Researcher: The target is a phage portal protein from Burkholderiaceae, possibly a single domain of it: MSAHAYIQWADVPQQLIDTSRQHVDEITEAQIVAFDGCPISGQLFQGSAEYVPHPADIKSLQVEYSFPRAVELRHALVDWFWYHGIHFMVVM

The starting antibody Fv, with heavy (HC) and light (LC) chains each numbered sequentially, is: VH: QVQLVQSGAEVKKPGASVKVSCKASGYTFTDRIFHWVRQAPGQGLEWMGRIGRSNDDTKYAPRLQDRVTMTRDTSTSTVYMELSSLRSEDTAVYYCARFSMMYPAYWGQGTTVTVSS VL: DVVMTQSPLSLPVTLGQPASISCKSSQSVPEFFDRSLLNWFQQRPGQSPRRLIYWGSELESGVPDRFSGSGSGTDFTLKISRVEAEDVGVYYCMQLGPESDTFGQGTRLEIK

Computed backbone of the complex, before any changes:
Amino acid sequence: MSAHAYIQWADVPQQLIDTSRQHVDEITEAQIVAFDGCPISGQLFQGSAEYVPHPADIKSLQVEYSFPRAVELRHALVDWFWYHGIHFMVVM
Amino acid sequence: QVQLVQSGAEVKKPGASVKVSCKASGYTFTDRIFHWVRQAPGQGLEWMGRIGRSNDDTKYAPRLQDRVTMTRDTSTSTVYMELSSLRSEDTAVYYCARFSMMYPAYWGQGTTVTVSS
Amino acid sequence: DVVMTQSPLSLPVTLGQPASISCKSSQSVPEFFDRSLLNWFQQRPGQSPRRLIYWGSELESGVPDRFSGSGSGTDFTLKISRVEAEDVGVYYCMQLGPESDTFGQGTRLEIK
Repeated sequence: MSAHAYIQWADVPQQLIDTSRQHVDEITEAQIVAFDGCPISGQLFQGSAEYVPHPADIKSLQVEYSFPRAVELRHALVDWFWYHGIHFMVVM
Repeated sequence: QVQLVQSGAEVKKPGASVKVSCKASGYTFTDRIFHWVRQAPGQGLEWMGRIGRSNDDTKYAPRLQDRVTMTRDTSTSTVYMELSSLRSEDTAVYYCARFSMMYPAYWGQGTTVTVSS
Repeated sequence: DVVMTQSPLSLPVTLGQPASISCKSSQSVPEFFDRSLLNWFQQRPGQSPRRLIYWGSELESGVPDRFSGSGSGTDFTLKISRVEAEDVGVYYCMQLGPESDTFGQGTRLEIK
């Protein structure tokens, strides 16, 4: 069973946003974000088939992660969220 | 609003080439992946290939890779599909499309290409 | 090369009844962030196709919620909870892959 973790873009400290690395996936057009110190990349996400908002609306977006099954990696991700004070939700 | 508007119908003889255009409007063109799909009369959909952000970024269906070329022109917001060495079985409606996982899917209106002696 | 096999190829359904279409892949459909790169399209008579489902189970904007997609790996299903007259047409699954994409052969839905 797959699980996903979600954080709000608006909850990410600005310095992490400023140093983030982003690219567009060449198959899906998904926007991928890698934050400094985060053990895995996430994707910008709005849940349903909704249009990805204009950059001015990005503060309403989430970052979705494939929640790791491997315990060590899962703990590293959760520790990273906690270290930076980022609230997250896991959906099974 | 996003639209994909394709060039008009073509009638070609066997051995010729055809080049179909697809003009995109309503979005920034430069970060979009475009697909070409064809449908012979009474038949299902056949994926022909896709073109990414540059003319170097193409993938073609193995069946067609020797005869198909896809290009893009950012200055006119247009993608092209050229199919060479036409045969009667290439008679089909040719669609350009976007199958983004981040944006709604869009299809052009289709371009009928008829290959006959 | 990946082959997508749909069943049934012809699906007569009584109005108001459910419908179910199977799509089976010869190889595991690629995943991205634990979601399958699988689309479902509908083509009504005389029209360009339109997407109903992406990511295996996500409903495209403007598509009625009586449509749903499910499955993973090699087995995927499109369901219509209550078939309406406007649902007549051909339904295609399609996988996205790193080298090529593949459509199923189509399922023609008709009203009995």

Modeller: Every structure and every effect on binding here comes from computation, not experiment.

Researcher: After LC R35T/L96M/G97Y, how well does this antibody bind?

Modeller: Probably far less well, so the starting design remains the current lead. There, LC Arg35 lies against target His4 and forms a salt bridge with target Glu64, while LC Leu96 rests on target Ile27 and LC Gly97 grazes it. The variant has no reliably modelled complex, so the damage cannot be traced to any one substitution.

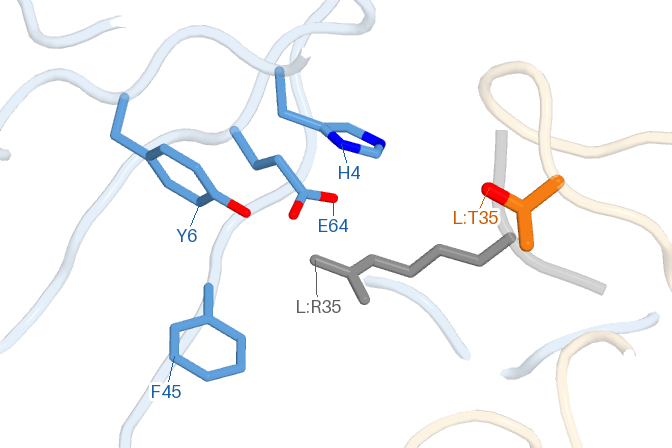
LC R35T is shown with the old side chain in gray, the new one in orange, and target His4, Tyr6, Phe45 and Glu64 in blue. Throughout, dashed lines are the polar contacts of just the one model drawn; the text counts only contacts that most of the models share.

Researcher: Would one anticipate LC F33Y to bind less well than the current lead?

Modeller: No, comparable binding is anticipated, and the lead stands. Both residues make a backbone hydrogen bond to target His4. Tyrosine adds a hydrogen bond to the backbone of target Ser41 but gives up packing against target Glu64 and Tyr65, plausibly an even trade.

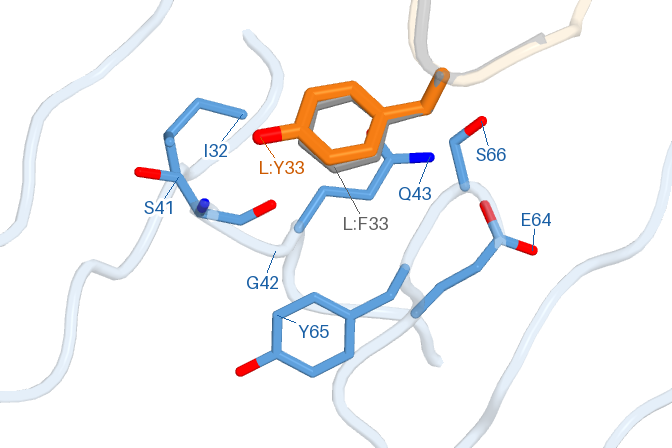
LC F33Y is shown among target Ile32, Ser41, Gln43, Glu64 and Tyr65.

Researcher: Would HC R32K/M102V with LC F32G bind more weakly or more strongly?

Modeller: More strongly, the prediction says, and all three carry forward. HC Val102 keeps methionine's contact with target Ala30 but not Glu29, and HC position 32 stays marginal. LC Gly32 surrenders the ring's packing against target Asp25, Thr28, Ala30 and Ile32. Lost contacts do not explain a gain, though phenylalanine may have suited that partly polar patch poorly.

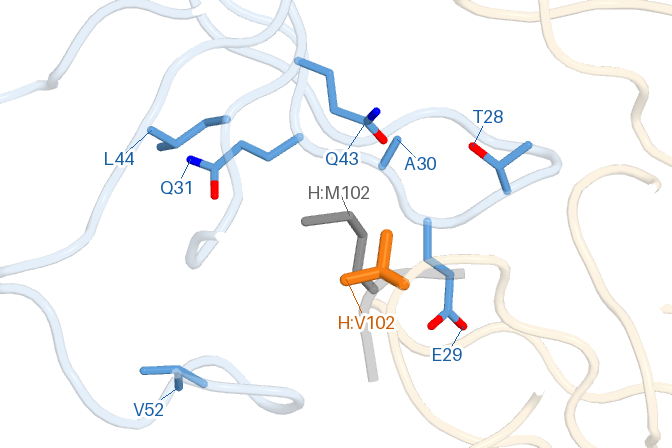
HC M102V is shown near target Thr28, Glu29, Ala30 and Gln43.

Researcher: Does LC G32Q improve recognition of the target?

Modeller: Yes, predicted recognition improves, and this becomes the current lead. Glycine has no stable contact, whereas glutamine hydrogen-bonds to target Asp25 and Thr28. An amide can both donate and accept hydrogen bonds, which probably suits this pairing of a carboxylate and a hydroxyl. Here the gain belongs to a single substitution.

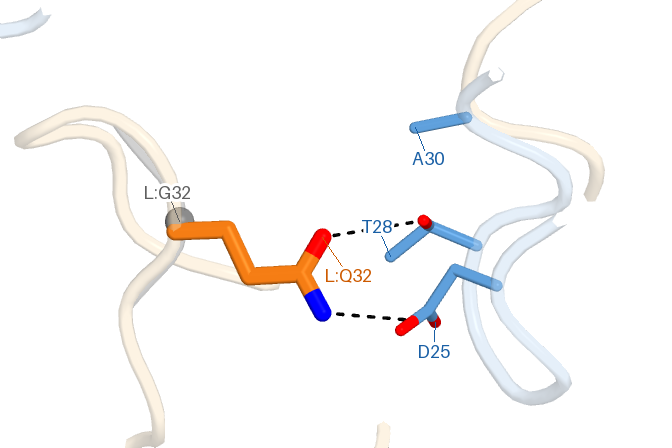
LC G32Q is shown with target Asp25, Thr28 and Ala30.

Researcher: Is HC I33F/R98K with LC D34P better, worse or the same for binding?

Modeller: Far worse, as modelled, and it is dropped. In the lead, HC Ile33 sits against target Glu26, Ile27 and Glu29, HC Arg98 forms a salt bridge with that same Glu29, and LC Asp34 touches target Ser2. A bulkier ring, a shorter cation or a loop-stiffening proline could each interfere, but the variant's placement is too uncertain to tell.

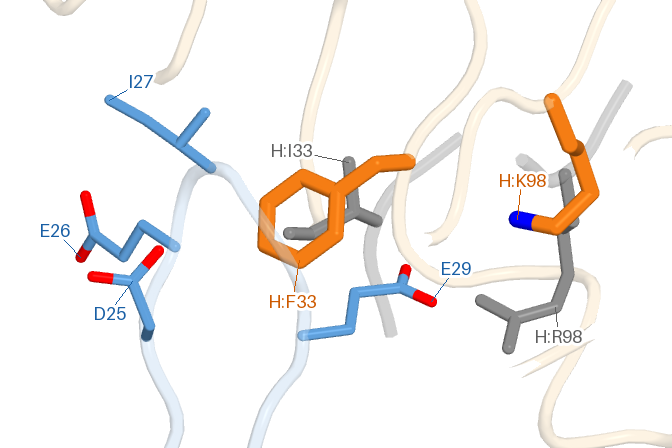
HC I33F/R98K is shown beside target Asp25, Glu26, Ile27 and Glu29.

Researcher: Is HC I33D with LC P98L expected to increase affinity?

Modeller: No, a large decrease is expected, so neither is kept. LC Pro98 only brushes target Ile27, while HC Ile33 nestles against target Glu26, Ile27 and Glu29. Aspartate there would swap hydrophobic surface for a negative charge beside two glutamates. Repulsion is plausible, though no dependable structure emerges to confirm it.

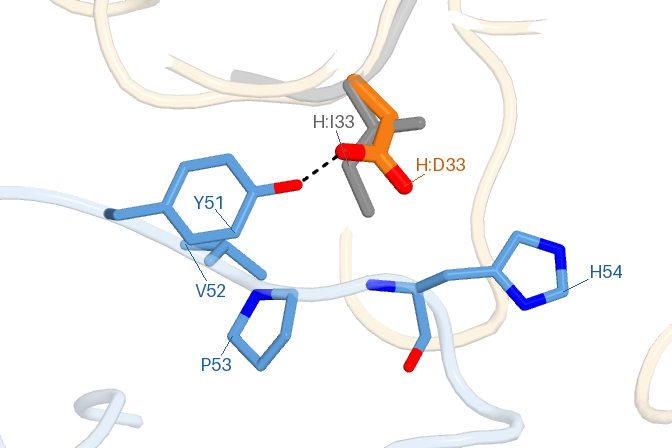
HC I33D is shown with the old binder laid onto the new pose, near target Tyr51, Val52, Pro53 and His54.

Researcher: After HC N55S, how well does the antibody bind?

Modeller: Probably about as well as before, and the lead is unchanged. Neither asparagine nor serine at this CDR-H2 position holds a lasting contact with the target.

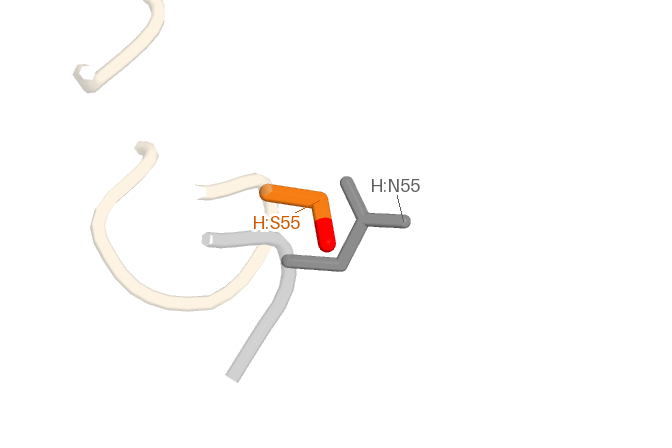
HC N55S is shown with no target residue close enough to draw.

Researcher: Would one anticipate weaker binding from HC R98Y with LC D34E/R35K?

Modeller: Yes, weaker binding is anticipated, and the design is set aside. LC Glu34 gains a salt bridge with target Arg69. However, HC Tyr98 replaces the salt bridge to target Glu29 with a hydrogen bond and packing, and LC Lys35 loses the bridge to target Glu64. LC Phe33 also loses its backbone bond to target His4, gaining one to target Ser66. Positive charge alone seems insufficient at LC position 35, where arginine's reach may matter.

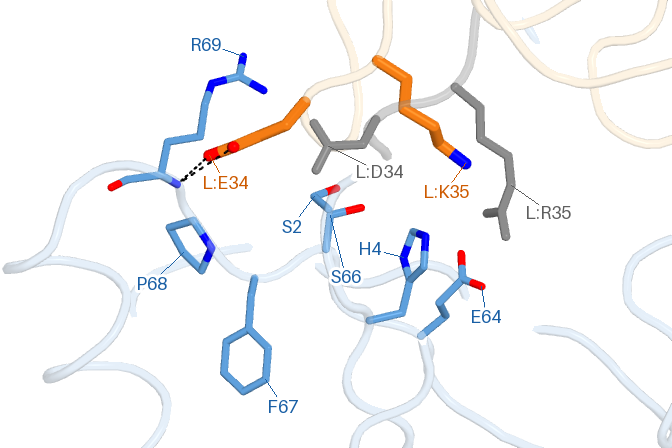
LC D34E/R35K is shown with target His4, Glu64, Ser66, Pro68 and Arg69.

Researcher: Would HC R53H/V102G bind more weakly or more strongly than the current lead?

Modeller: Much more weakly, by prediction, so both are discarded. HC Arg53 contacts target Val24 and forms a salt bridge with target Glu26, and histidine does neither. Glycine at HC position 102 removes the side chain that covers target Ala30. Either loss could be responsible, as could a more flexible CDR-H3.

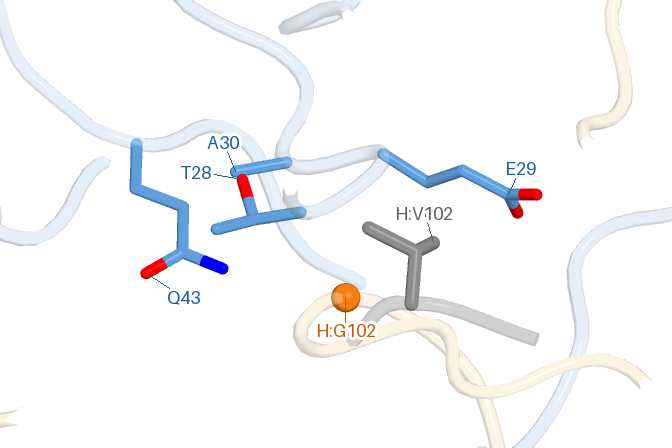
HC V102G is shown near target Thr28, Glu29, Ala30 and Gln43.

Researcher: Does LC F33M/E58K confer improved recognition?

Modeller: Yes, computed recognition improves, and both join the current lead. LC Met33 keeps the backbone bond to target His4 and the contact with target Gln43, while its other packing shifts from target Ile32 and Gly42 to Glu64, Tyr65 and Ser66. A flexible side chain may follow that strand better than a ring. LC Asp34 also gains a salt bridge with target Arg69. LC position 58 stays off the interface, but its charge reversal could help near an acidic surface, so the credit cannot be divided.

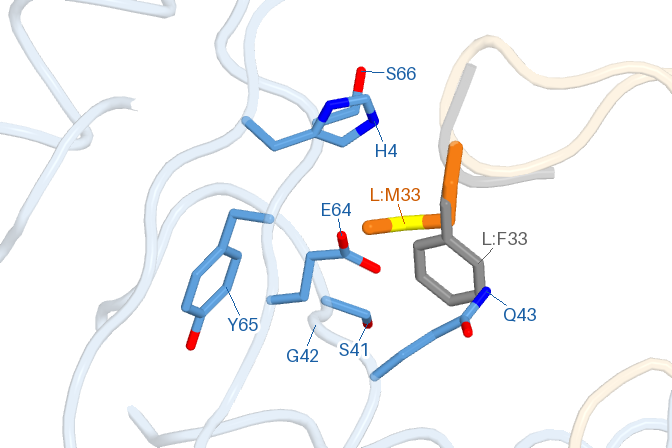
LC F33M is shown among target His4, Gln43, Glu64, Tyr65 and Ser66.

Researcher: Is HC S100R with LC L96Y better, worse or the same as the current lead?

Modeller: Far worse in predicted binding, and the lead holds. HC Ser100 hydrogen-bonds to target Glu29, and LC Leu96 leans on target Ile27. Both replacements are larger and may crowd these sites, even though arginine complements glutamate in charge. Without a trustworthy model of the variant complex, that remains conjecture.

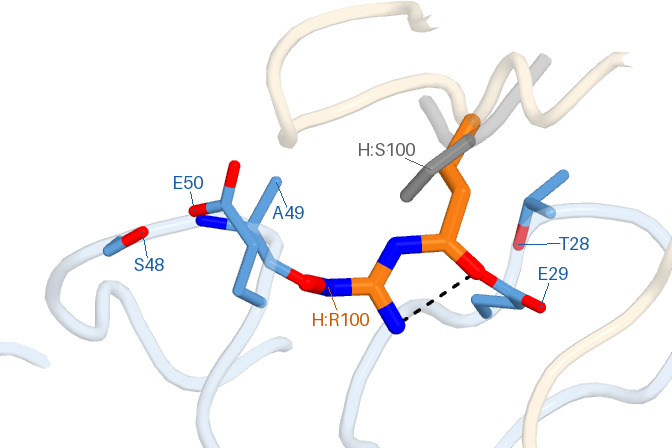
HC S100R is shown with target Thr28, Glu29, Ser48, Ala49 and Glu50.

Researcher: Is HC G52S expected to increase affinity?

Modeller: No, little change is expected, and it is not adopted. Glycine has no persistent target contact here, and the added hydroxyl finds no partner on the target either.

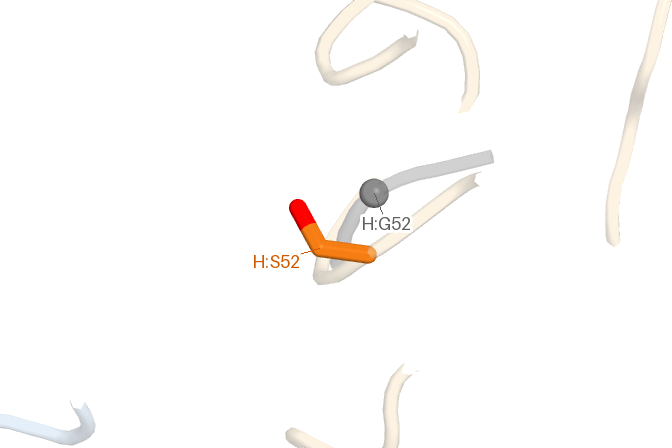
HC G52S is shown with no target residue within drawing range.

Researcher: After HC Y103W with LC Q32R, how well does the antibody bind?

Modeller: Probably about as well as the current lead, which stays. LC Arg32 exchanges glutamine's hydrogen bonds to target Asp25 and Thr28 for a salt bridge with that aspartate, apparently another way to satisfy the polar patch. HC position 103 only skims target Glu29 and Tyr51 with either ring.

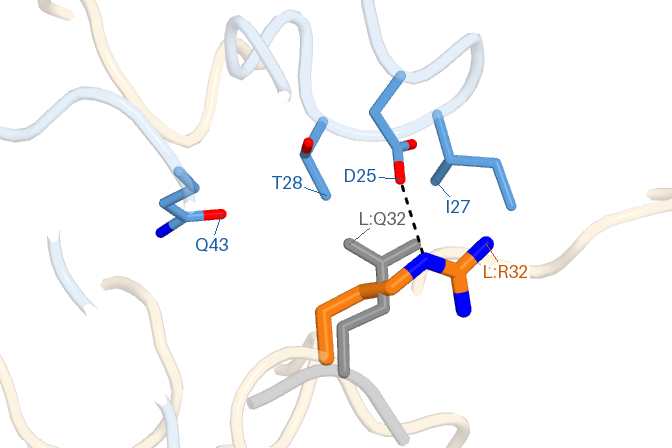
LC Q32R is shown beside target Asp25, Ile27, Thr28 and Gln43.

Researcher: Would one anticipate HC K32R/F99L with LC Q32F to bind less well?

Modeller: Yes, weaker binding is anticipated, and none carries forward. LC Phe32 settles against target Ala30 and Ile32 but cannot make glutamine's hydrogen bonds to target Asp25 and Thr28. The two HC positions have little or no target contact before or after, so the lost bonds are the likeliest cause, though this design does not isolate them.

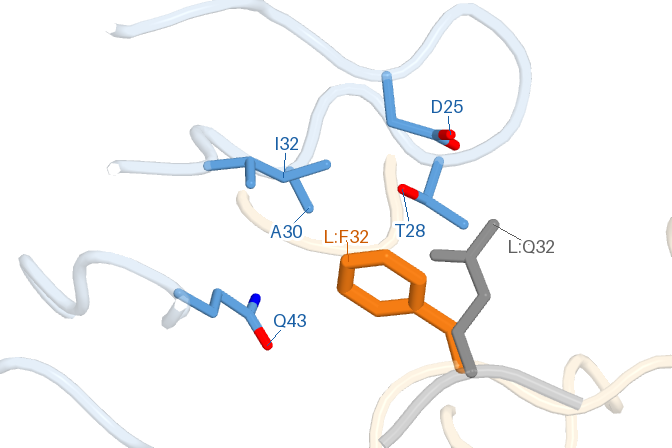
LC Q32F is shown with target Asp25, Thr28, Ala30 and Ile32.

Researcher: Would LC R35S/L37I bind more weakly or more strongly?

Modeller: Far more weakly, as predicted, so the lead is retained. LC Ile37 touches target Thr28 just as leucine does, but LC Ser35 reaches neither target His4 nor Glu64. LC Gln32 also loses its bond to target Asp25, and LC Met33 its backbone bond to target His4, suggesting that the disturbance spreads along CDR-L1.

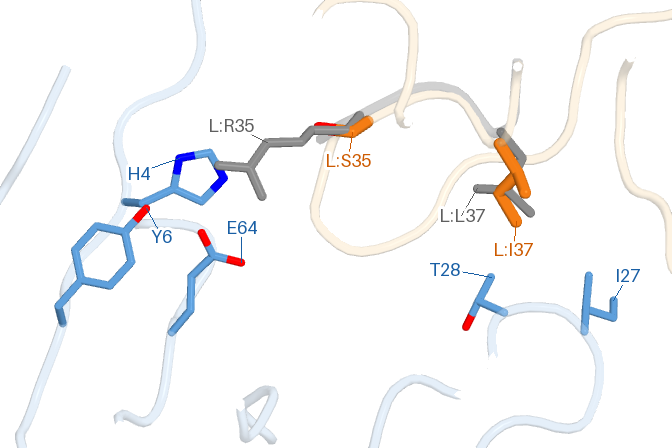
LC R35S/L37I is shown near target His4, Tyr6, Ile27, Thr28 and Glu64.

Researcher: Does HC K32R with LC M33F/K58E improve recognition?

Modeller: No, modelled recognition worsens, and these returns to starting residues are rejected. LC Phe33 keeps the backbone bond to target His4 and meets target Gly42 and Gln43, but lacks methionine's packing along target Glu64, Tyr65 and Ser66. Contacts at the other two positions do not change. That supports methionine at LC position 33 without excluding a charge effect at LC position 58.

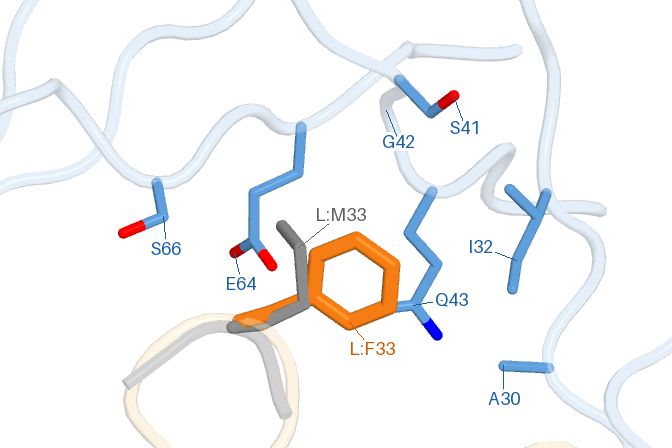
LC M33F is shown among target Gly42, Gln43, Glu64 and Ser66.

Researcher: Is HC R53H/D57K with LC Q32T better, worse or the same for binding?

Modeller: Much worse, by computation, and the lead stands. HC Lys57 turns a like-charge pairing with target Glu26 into a salt bridge, which looks favorable. But the short LC Thr32 loses the hydrogen bonds to target Asp25 and Thr28, and that may outweigh it. HC position 53 has only glancing contact in both this lead and the variant, so the contacts may not explain the full drop.

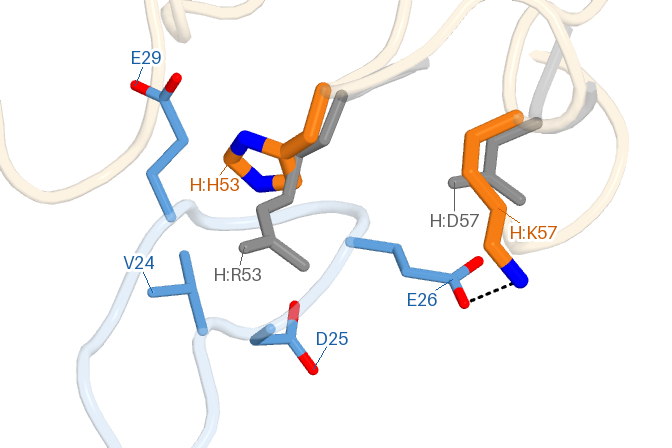
HC R53H/D57K is shown beside target Val24, Asp25, Glu26 and Glu29.

Researcher: Is HC Y103F with LC R35A expected to increase affinity?

Modeller: No, a large decrease is expected, and neither is kept. HC Phe103 picks up contact with target Glu50, but LC Ala35 abandons target His4 and Glu64, and LC Asp34 loses its salt bridge with target Arg69. Removing the arginine is the more probable cause.

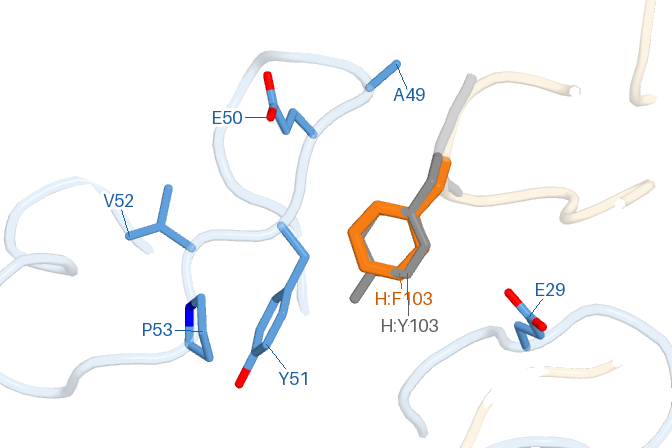
HC Y103F is shown with target Glu29, Glu50, Tyr51 and Val52.

Researcher: Which design is best overall?

Modeller: The one carrying HC R32K/M102V and LC F32Q/F33M/E58K relative to the start. It is predicted to bind far better than the starting antibody, with moderate confidence in the modelled interface. Its sequence is: VH: QVQLVQSGAEVKKPGASVKVSCKASGYTFTDKIFHWVRQAPGQGLEWMGRIGRSNDDTKYAPRLQDRVTMTRDTSTSTVYMELSSLRSEDTAVYYCARFSMVYPAYWGQGTTVTVSS VL: DVVMTQSPLSLPVTLGQPASISCKSSQSVPEQMDRSLLNWFQQRPGQSPRRLIYWGSKLESGVPDRFSGSGSGTDFTLKISRVEAEDVGVYYCMQLGPESDTFGQGTRLEIK

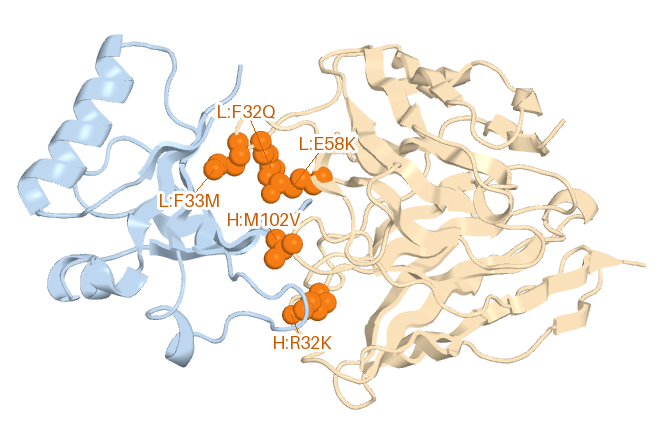
The whole final complex is shown with the target in pale blue, the binder in pale orange, and side chains that differ from the start as orange spheres.

Researcher: What does this target want from a binder?

Modeller: The predictions favor a close grip on the acidic stretch from target Asp25 to Glu29. HC Ile33 and LC Leu96 supply aliphatic packing around target Ile27, while HC Arg98 and the small, polar HC Ser100 engage target Glu29. HC Met101, LC Leu37 and LC Trp55 surround target Thr28, and HC Val102 covers the adjacent target Ala30.

In CDR-L1, they favor a long hydrogen-bond donor at LC position 32, most clearly glutamine, with arginine apparently tolerated. Flexible methionine at LC position 33, alongside LC Lys58, is preferred for the strand from target Glu64 to Ser66. LC Asp34 pairs with target Arg69, and LC Arg35 with target Glu64.

They disfavor every design that replaces LC Arg35, even with lysine. Also best avoided are phenylalanine or short side chains at LC position 32, an acid or ring at HC position 33, loss of HC Arg53 or Arg98, glycine at HC position 102, and extra bulk at HC position 100 or LC position 96. Most of these warnings come from combined substitutions, so each is less certain than the predicted benefit of LC Gln32.